Designing a minibinder against the iron-dependent repressor IdeR/DtxR

The target is the iron-dependent repressor IdeR/DtxR from Dehalococcoidia.

Target sequence: MINGTVDKEKPSSSLEDYLEAIAALKKGGGVATVTGLSEMLRVKKPSVDWALKKLAREGYVVHERYGDIDLTPSGANIAGEVMRRHQALYYFLTEILNVSPDIAEKDACRMEHALSRPSISQLEKFIEFINQQHPGRIDWENVYQERETKG

Starting binder sequence: NNKKLEKKKQKKQIKMYLAFYNDMEKNFKKMLKEVKKKLKAFKDEEKDEDEEHDKEKDGFEHAIAFLKQVIQIIRAFKRALRKELKELKN

Predicted structure:
């Protein structure tokens, strides 16, 4: 007899986006709806319905009552992890690399699913170390310009 | 005079920072290899039947570019520290 819990995999990148979006909509007492998710994620409502059914089947979402979308403890944990990854990437792009907020948001959203939690932890350690050594004084032009003018 | 002692403390601190950056560079290089491997495996098994899979492929590609940039940043810091260390030895 094999323990069936071994087949449980982490959600796909798209499904993680749904979990993050549900958490975001419910923050501050809001309600997560199919329409709200469709608009936030810019996907068609049938796609939202399919994703919610899959997330419910896998134990991340409760959508038994019409109009009520809620996160299970497992789903909330994944949503929190995705949000943390997003925040670390967004911070690095905006505060360390001086990327515009709009571009940083898009890049963070695209990358956050491709990087594991241990990878993000290493990035967070790197950010902390840089901030301690170079508080508000990273002059990227000087760092790269000296290399290019080598002579 | 304590200038010789201060130089020794500063050299030790720079060497500690270099060790940290060496470890970070190795870790980010490993992460880069892992993401490249995941992208290759993803391409080998995917068909042109789902735009969601193209979106996920794009995420791997952006992560690769980002990790390469992080590694270059680490290398720039290491070069600056090595230069500082060399100046203290003189």
């Amino acid at each position: 007899m094999i323990n069936g819990t071994v087949d449980k995999e982490k959600p796909s990148s798209s499904l993680e986006d749904y979990l993050e979006a549900i958490a975001a909509l419910k923050k501050g007492g809001g309600v997560a709806t199919v329409t709200g998710l469709s608009e936030m994620l810019r996907v068609k409502k049938p796609s939202v319905d399919w994703a919610l059914k899959k997330l419910a089947r896998e134990g991340y979402v409760v959508h038994e009552r019409y109009g009520d979308i809620d996160l299970t403890p497992s789903g909330a944990n994944i949503a929190g992890e995705v949000m943390r990854r997003h925040q670390a990437l967004y911070y690095f792009l905006t505060e360390i690399l001086n990327v515009s907020p709009d571009i940083a948001e898009k890049d963070a959203c695209r990358m956050e699913h491709a990087l594991s939690r241990p990878s993000i932890s290493q990035l967070e350690k790197f950010i902390e170390f840089i901030n301690q050594q170079h508080p508000g004084r990273i002059d990227w032009e000087n760092v790269y310009q000296e290399r290019e003018t080598k002579g | 005079n304590n200038k010789k002692l201060e130089k020794k403390k500063q050299k030790k601190q720079i060497k500690m920072y270099l060790a940290f950056y060496n470890d970070m560079e190795k870790n980010f290089k490993k992460m880069l290899k892992e993401v490249k491997k995941k992208l290759k495996a993803f391409k080998d098994e995917e068909k042109d039947e789902d735009e969601e899979h193209d979106k996920e492929k794009d995420g791997f590609e952006h992560a690769i570019a980002f990790l390469k940039q992080v590694i270059q940043i680490i290398r720039a810091f290491k070069r600056a520290l090595r230069k500082e260390l060399k100046e203290l030895k003189n």

All structures and outcomes below are predicted by a computer model, and none has been tested experimentally.

Design 1. Binder lysine 3 is changed to proline, and computed binding stays about level with that of the starting design. Neither residue makes a lasting contact with the target. Proline usually disrupts a helix, but this close to the beginning of helix 1 it probably has little to disturb. The starting design remains the current lead.

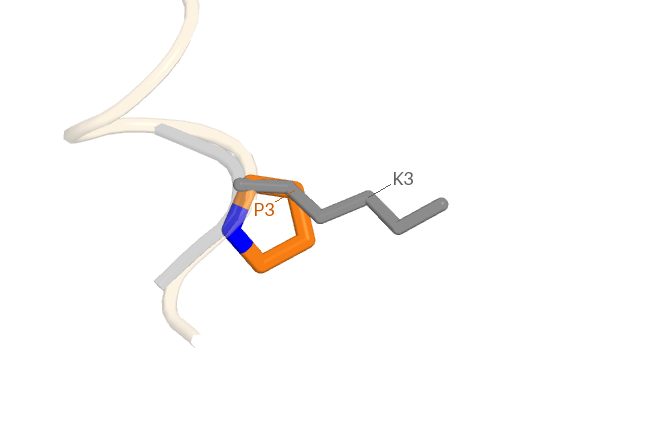
Lysine 3 to proline, with the old binder overlaid on the new pose, the old side chain gray and the new one orange; target residues, blue in close-ups, are too distant to appear. Only one of the repeated predictions is pictured each time, with dashes for its possible hydrogen bonds; some don't hold up in repeat predictions, and the text doesn't count them.

Design 2. Replacing isoleucine 73 with methionine, in binder helix 2, leaves the score essentially unchanged. Ile73 rests against the target's Phe92, Leu97, Phe126 and Trp140, and methionine keeps the aromatic partners while losing Leu97. A flexible hydrophobic chain seems an adequate substitute on this nonpolar surface, but it offers no advantage and is not kept.

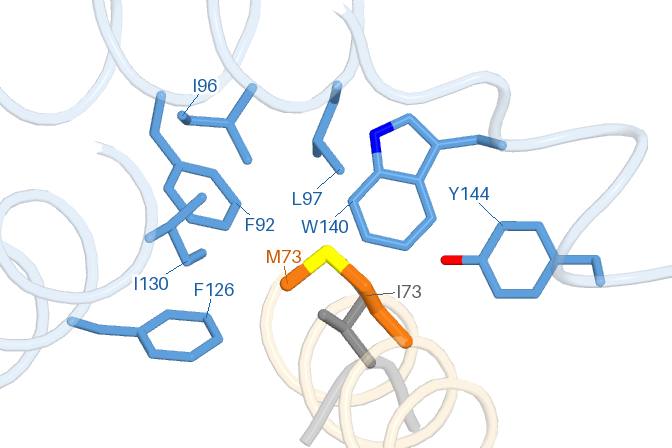
Isoleucine 73 to methionine, with target Phe92, Leu97, Phe126 and Trp140 among the residues drawn.

Design 3. With phenylalanine 77 changed to isoleucine, computed binding holds roughly steady. The ring, on binder helix 2, touches target Phe126, Ile130, His134 and Trp140, whereas the smaller isoleucine reaches only Trp140. The lost packing has no evident cost, which suggests that this position contributes less than its contacts imply. The current lead keeps Phe77.

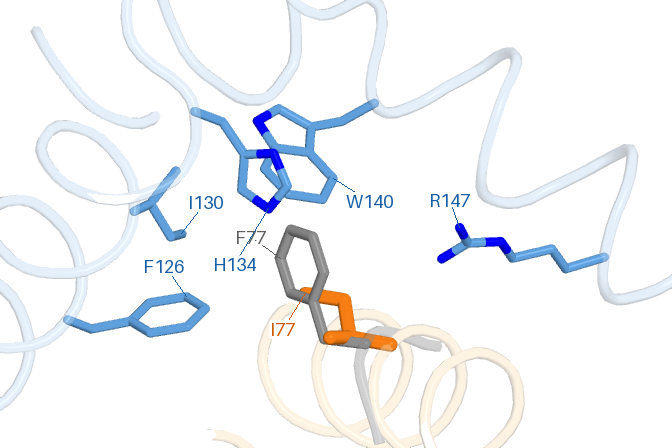
Phenylalanine 77 to isoleucine, near target Phe126, Ile130, His134 and Trp140.

Design 4. Isoleucine 73 to proline sends computed binding sharply down. Of isoleucine's target partners only Trp140 remains, the binder shifts its pose, and its Met24, His62 and Leu67 also lose contacts. Proline lacks the backbone NH that a helix needs for hydrogen bonding. Here, well inside helix 2, it probably distorts the segment that presents the binding residues, and it is discarded.

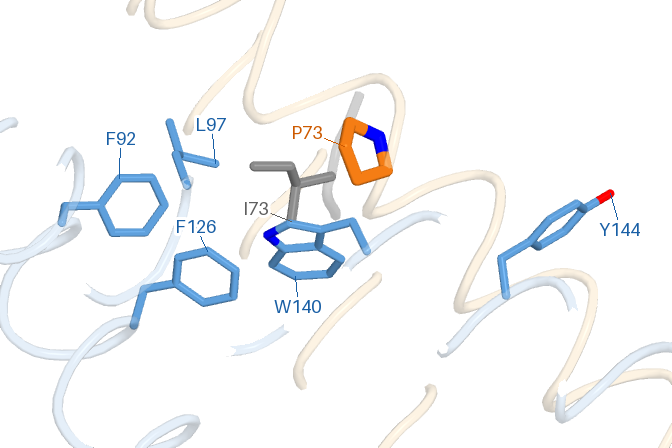
Isoleucine 73 to proline, with target Phe92, Leu97, Phe126, Trp140 and Tyr144.

Design 5. Changing phenylalanine 28 to tyrosine in binder helix 1 gives a design that is far inferior by the score. Phe28 lies against target Gln122, Leu123 and Phe126. Tyrosine still touches Gln122 and forms a hydrogen bond to the backbone of Leu123, but its packing against Leu123 and Phe126 disappears. Binder Met24 and Asn27 lose their packing against Gln122 as well. The added hydroxyl probably keeps the ring from settling into a snug hydrophobic site, a loss that the hydrogen bond does not repay. Phe28 stays.

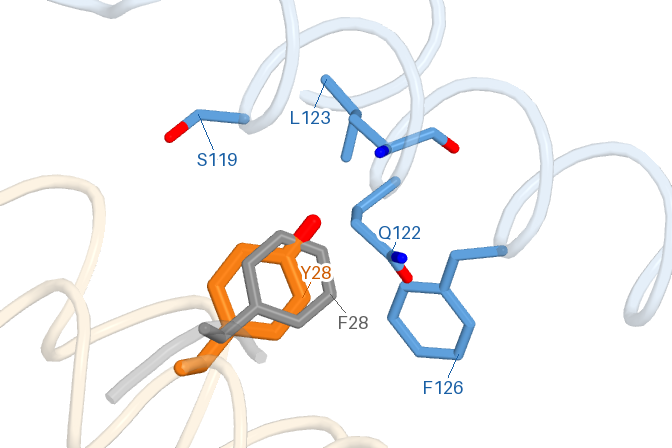
Phenylalanine 28 to tyrosine, beside target Ser119, Gln122, Leu123 and Phe126.

Design 6. Isoleucine 73 to leucine makes no real difference to computed binding. Leucine gives up isoleucine's contacts and meets target Val143 instead, while binder Phe77 picks up target Ile138. Taken with the methionine result, this suggests that position 73 accepts several hydrophobic shapes and needs no particular partner. The current lead is unchanged.

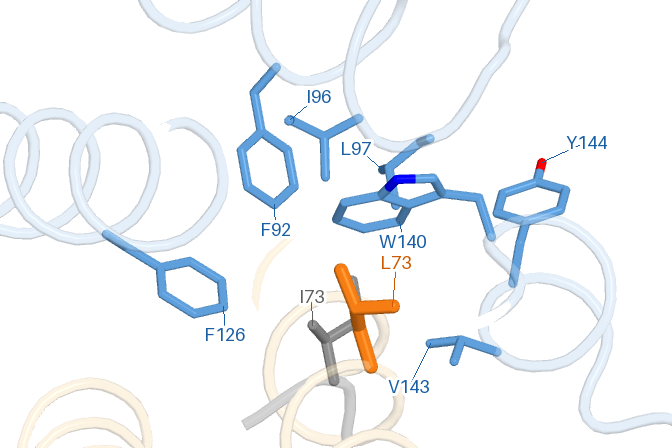
Isoleucine 73 to leucine, with target Phe92, Leu97, Phe126, Trp140 and Val143 among its surroundings.

Design 7. When glutamate 52 in binder helix 2 becomes aspartate, the score hardly moves. Glutamate only grazes target Ser14, while the shorter aspartate forms hydrogen bonds to Ser12 and Ser14. Carboxylates are good partners for serine, but exposed hydrogen bonds largely replace bonds to water, which may explain the lack of gain. The replacement is not adopted.

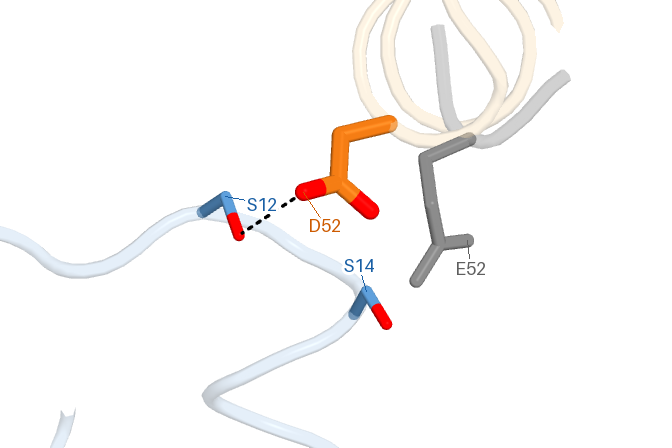
Glutamate 52 to aspartate, next to target Ser12 and Ser14.

Design 8. Arginine 79 to aspartate, also in binder helix 2, scores about the same as the current lead. The arginine merely brushes target Arg147, and the aspartate has no persistent target contact. Reversing the charge could in principle turn repulsion into attraction, but no salt bridge forms, so the two positions are probably too loosely associated to matter. Arg79 is retained.

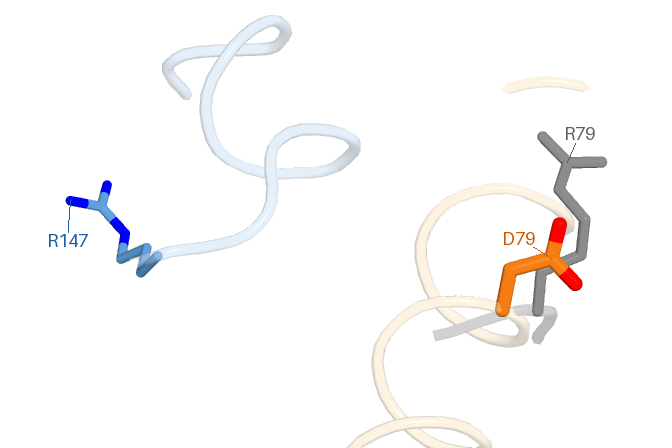
Arginine 79 to aspartate, shown with target Arg147.

Design 9. Computed binding falls steeply when phenylalanine 66 is replaced with valine. From binder helix 2, Phe66 fits among target Leu89, Phe92, Leu93, Met111 and Leu123. With valine, the model can no longer place the binder reliably, so there are no new contacts to interpret. Valine is hydrophobic too, but probably much too short to fill this pocket. Phe66 appears to be an anchor and stays in place.

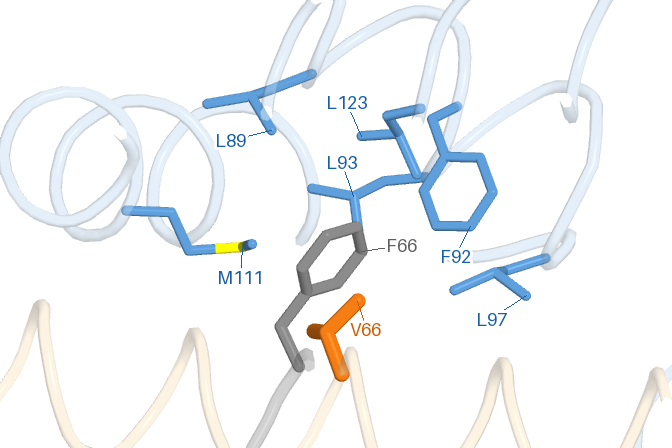
Phenylalanine 66 to valine, among target Leu89, Phe92, Leu93, Leu97, Met111 and Leu123.

Design 10. Valine 70 to glutamate is much inferior by the score. Val70, a helical turn beyond Phe66, sits against the rings of target Phe92 and Phe126. With glutamate the arrangement of the complex becomes uncertain. The likely cause is the cost of taking a longer, charged side chain out of water and burying it against nonpolar rings. The current lead keeps its valine.

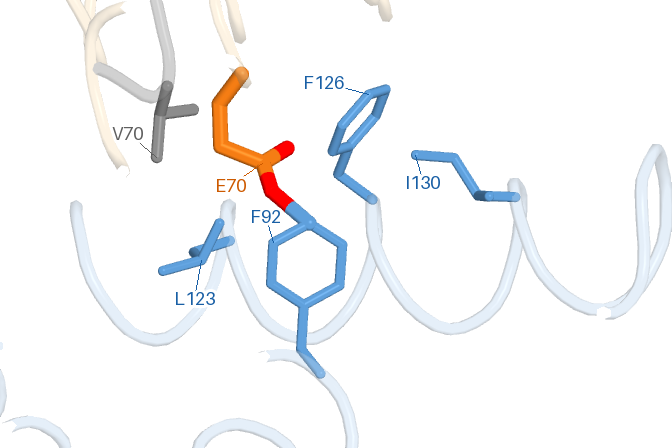
Valine 70 to glutamate, near target Phe92, Leu123, Phe126 and Ile130.

Design 11. Isoleucine 73 is replaced with valine, and computed binding goes up. Valine keeps only Phe126 of isoleucine's target partners. Elsewhere, binder His62 leaves target Met111 to pack against Arg110 and form a hydrogen bond with it, but the same exchange occurs in designs 2 and 5 without an improvement. The contacts therefore do not explain the gain. Perhaps a side chain smaller than isoleucine, leucine or methionine lets the helix seat more comfortably, provided it spares the backbone the disruption of proline. This design becomes the current lead, and Val73 is carried forward.

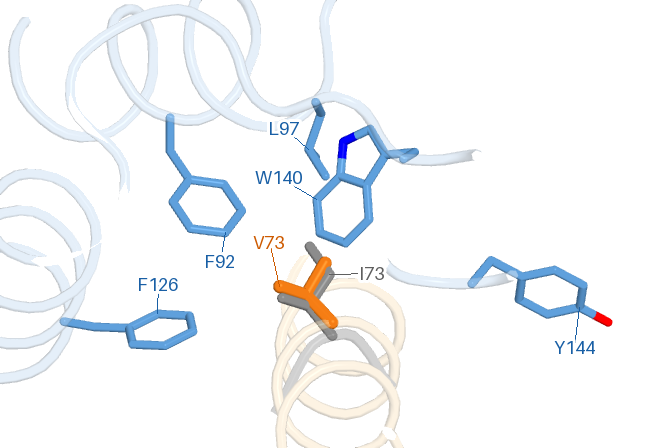
Isoleucine 73 to valine, with target Phe92, Leu97, Phe126, Trp140 and Tyr144.

Design 12. Tyrosine 17 to asparagine, in binder helix 1, leaves computed binding close to that of the Val73 lead. Tyrosine lies against target Phe129 and Gln133. Asparagine still touches Phe129 and engages Gln133 through a hydrogen bond, a natural pairing for two amides. A large ring seems dispensable here, but nothing is gained and Tyr17 stays.

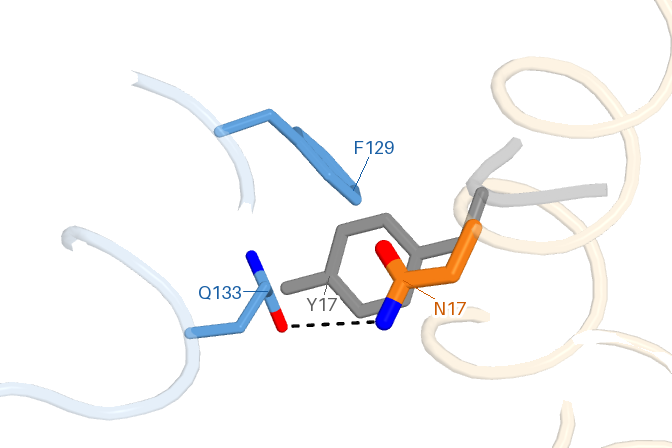
Tyrosine 17 to asparagine, beside target Phe129 and Gln133.

Design 13. Changing methionine 31 to isoleucine in binder helix 1 yields a design that is superior by the score. Both side chains touch target Ser119 and Gln122, and the only other difference is that binder Met24 loses its contact with Gln122, so the contacts offer no clear reason. Isoleucine is less flexible than methionine and may give up less freedom on binding. Ile31 joins Val73 in the current lead.

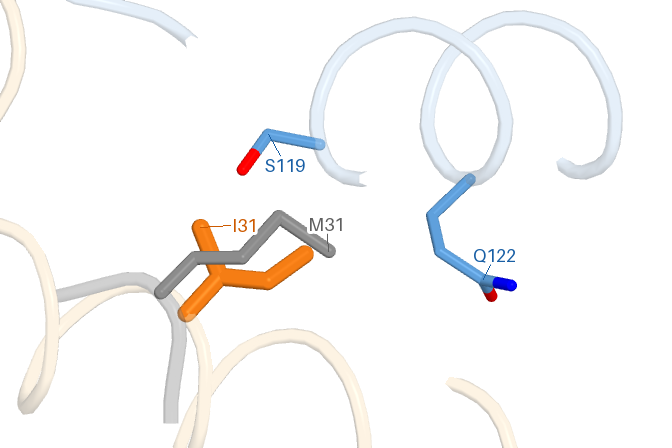
Methionine 31 to isoleucine, against target Ser119 and Gln122.

Design 14. Glutamate 56 to aspartate, in binder helix 2, has no appreciable effect on computed binding. Glutamate packs against target Ser13 and forms hydrogen bonds to both its side chain and its backbone. The shorter aspartate keeps only the side-chain bond, and elsewhere binder Lys83 comes near the similarly charged target Arg147. This polar site seems to tolerate either length of acid, and Glu56 is retained.

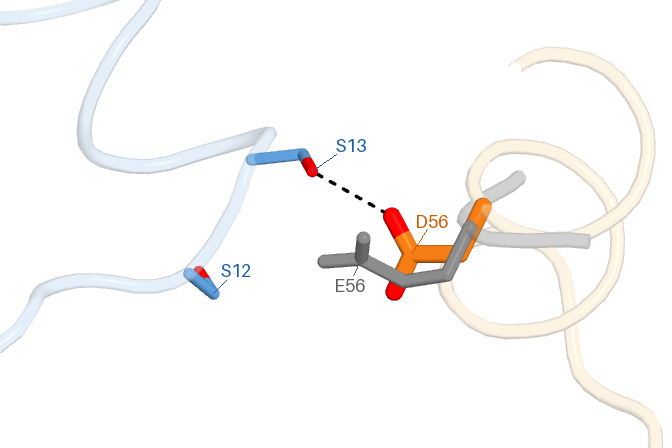
Glutamate 56 to aspartate, near target Ser12 and Ser13.

Design 15. With phenylalanine 60 replaced by tyrosine in binder helix 2, the score is again much the same. Either ring rests on target Ala114. The same chemical change is very costly at position 28, so the hydroxyl here probably has room or can face water. The current lead keeps Phe60.

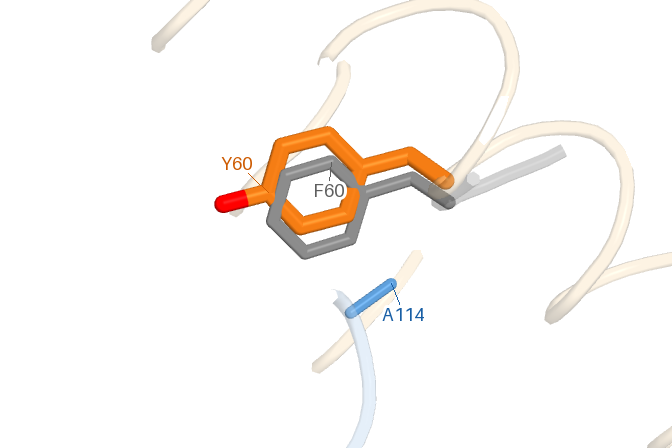
Phenylalanine 60 to tyrosine, beside target Ala114.

The best design overall is design 13, which carries isoleucine 73 to valine and methionine 31 to isoleucine. It is superior to the starting design by the score, and its interface is predicted with confidence.

Final binder sequence: NNKKLEKKKQKKQIKMYLAFYNDMEKNFKKILKEVKKKLKAFKDEEKDEDEEHDKEKDGFEHAIAFLKQVIQVIRAFKRALRKELKELKN

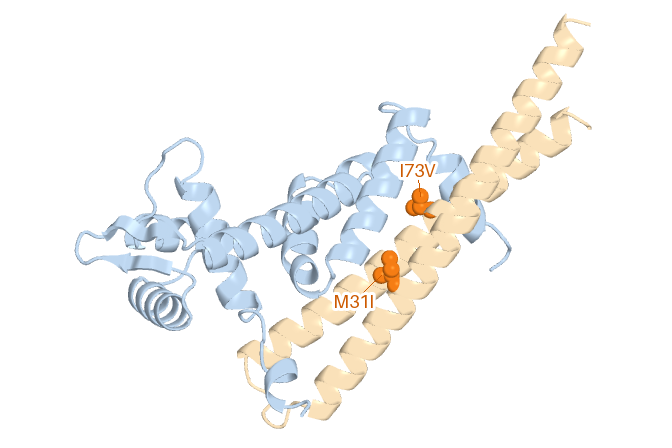
The whole final complex, with the target pale blue, the binder pale orange and the side chains that differ from the start as orange spheres.

The predictions favor a binder whose two helices cover the target's hydrophobic surface around Phe92, Leu123 and Phe126. Binder positions 66, 70 and 28 appear to carry this interface. Position 66 favors a large hydrophobic side chain, here phenylalanine, in the pocket lined by target Leu89, Phe92, Leu93, Leu97, Met111 and Leu123. Position 70 suits a compact nonpolar residue against Phe92 and Phe126, and position 28 an aromatic ring without a hydroxyl against Gln122, Leu123 and Phe126. Binder Tyr21, Met24 and Ile74 also surround Phe126, though their importance is untested.

Beside this core, the predictions prefer small or branched hydrophobic residues: valine at 73, against target Phe126, and isoleucine at 31, against Ser119 and Gln122. Positions 17, 60, 77 and 79 tolerate the replacements tried, and either acid serves at 52 and 56, near target Ser12 to Ser14.

The predictions argue against shrinking the anchor at 66, burying a charge at 70, adding a hydroxyl at 28 and putting proline into helix 2 at 73. They also give little reason to pursue extra contacts for their own sake, since new hydrogen bonds can accompany flat or much lower computed binding, and neither improvement adds a target partner at the replaced position.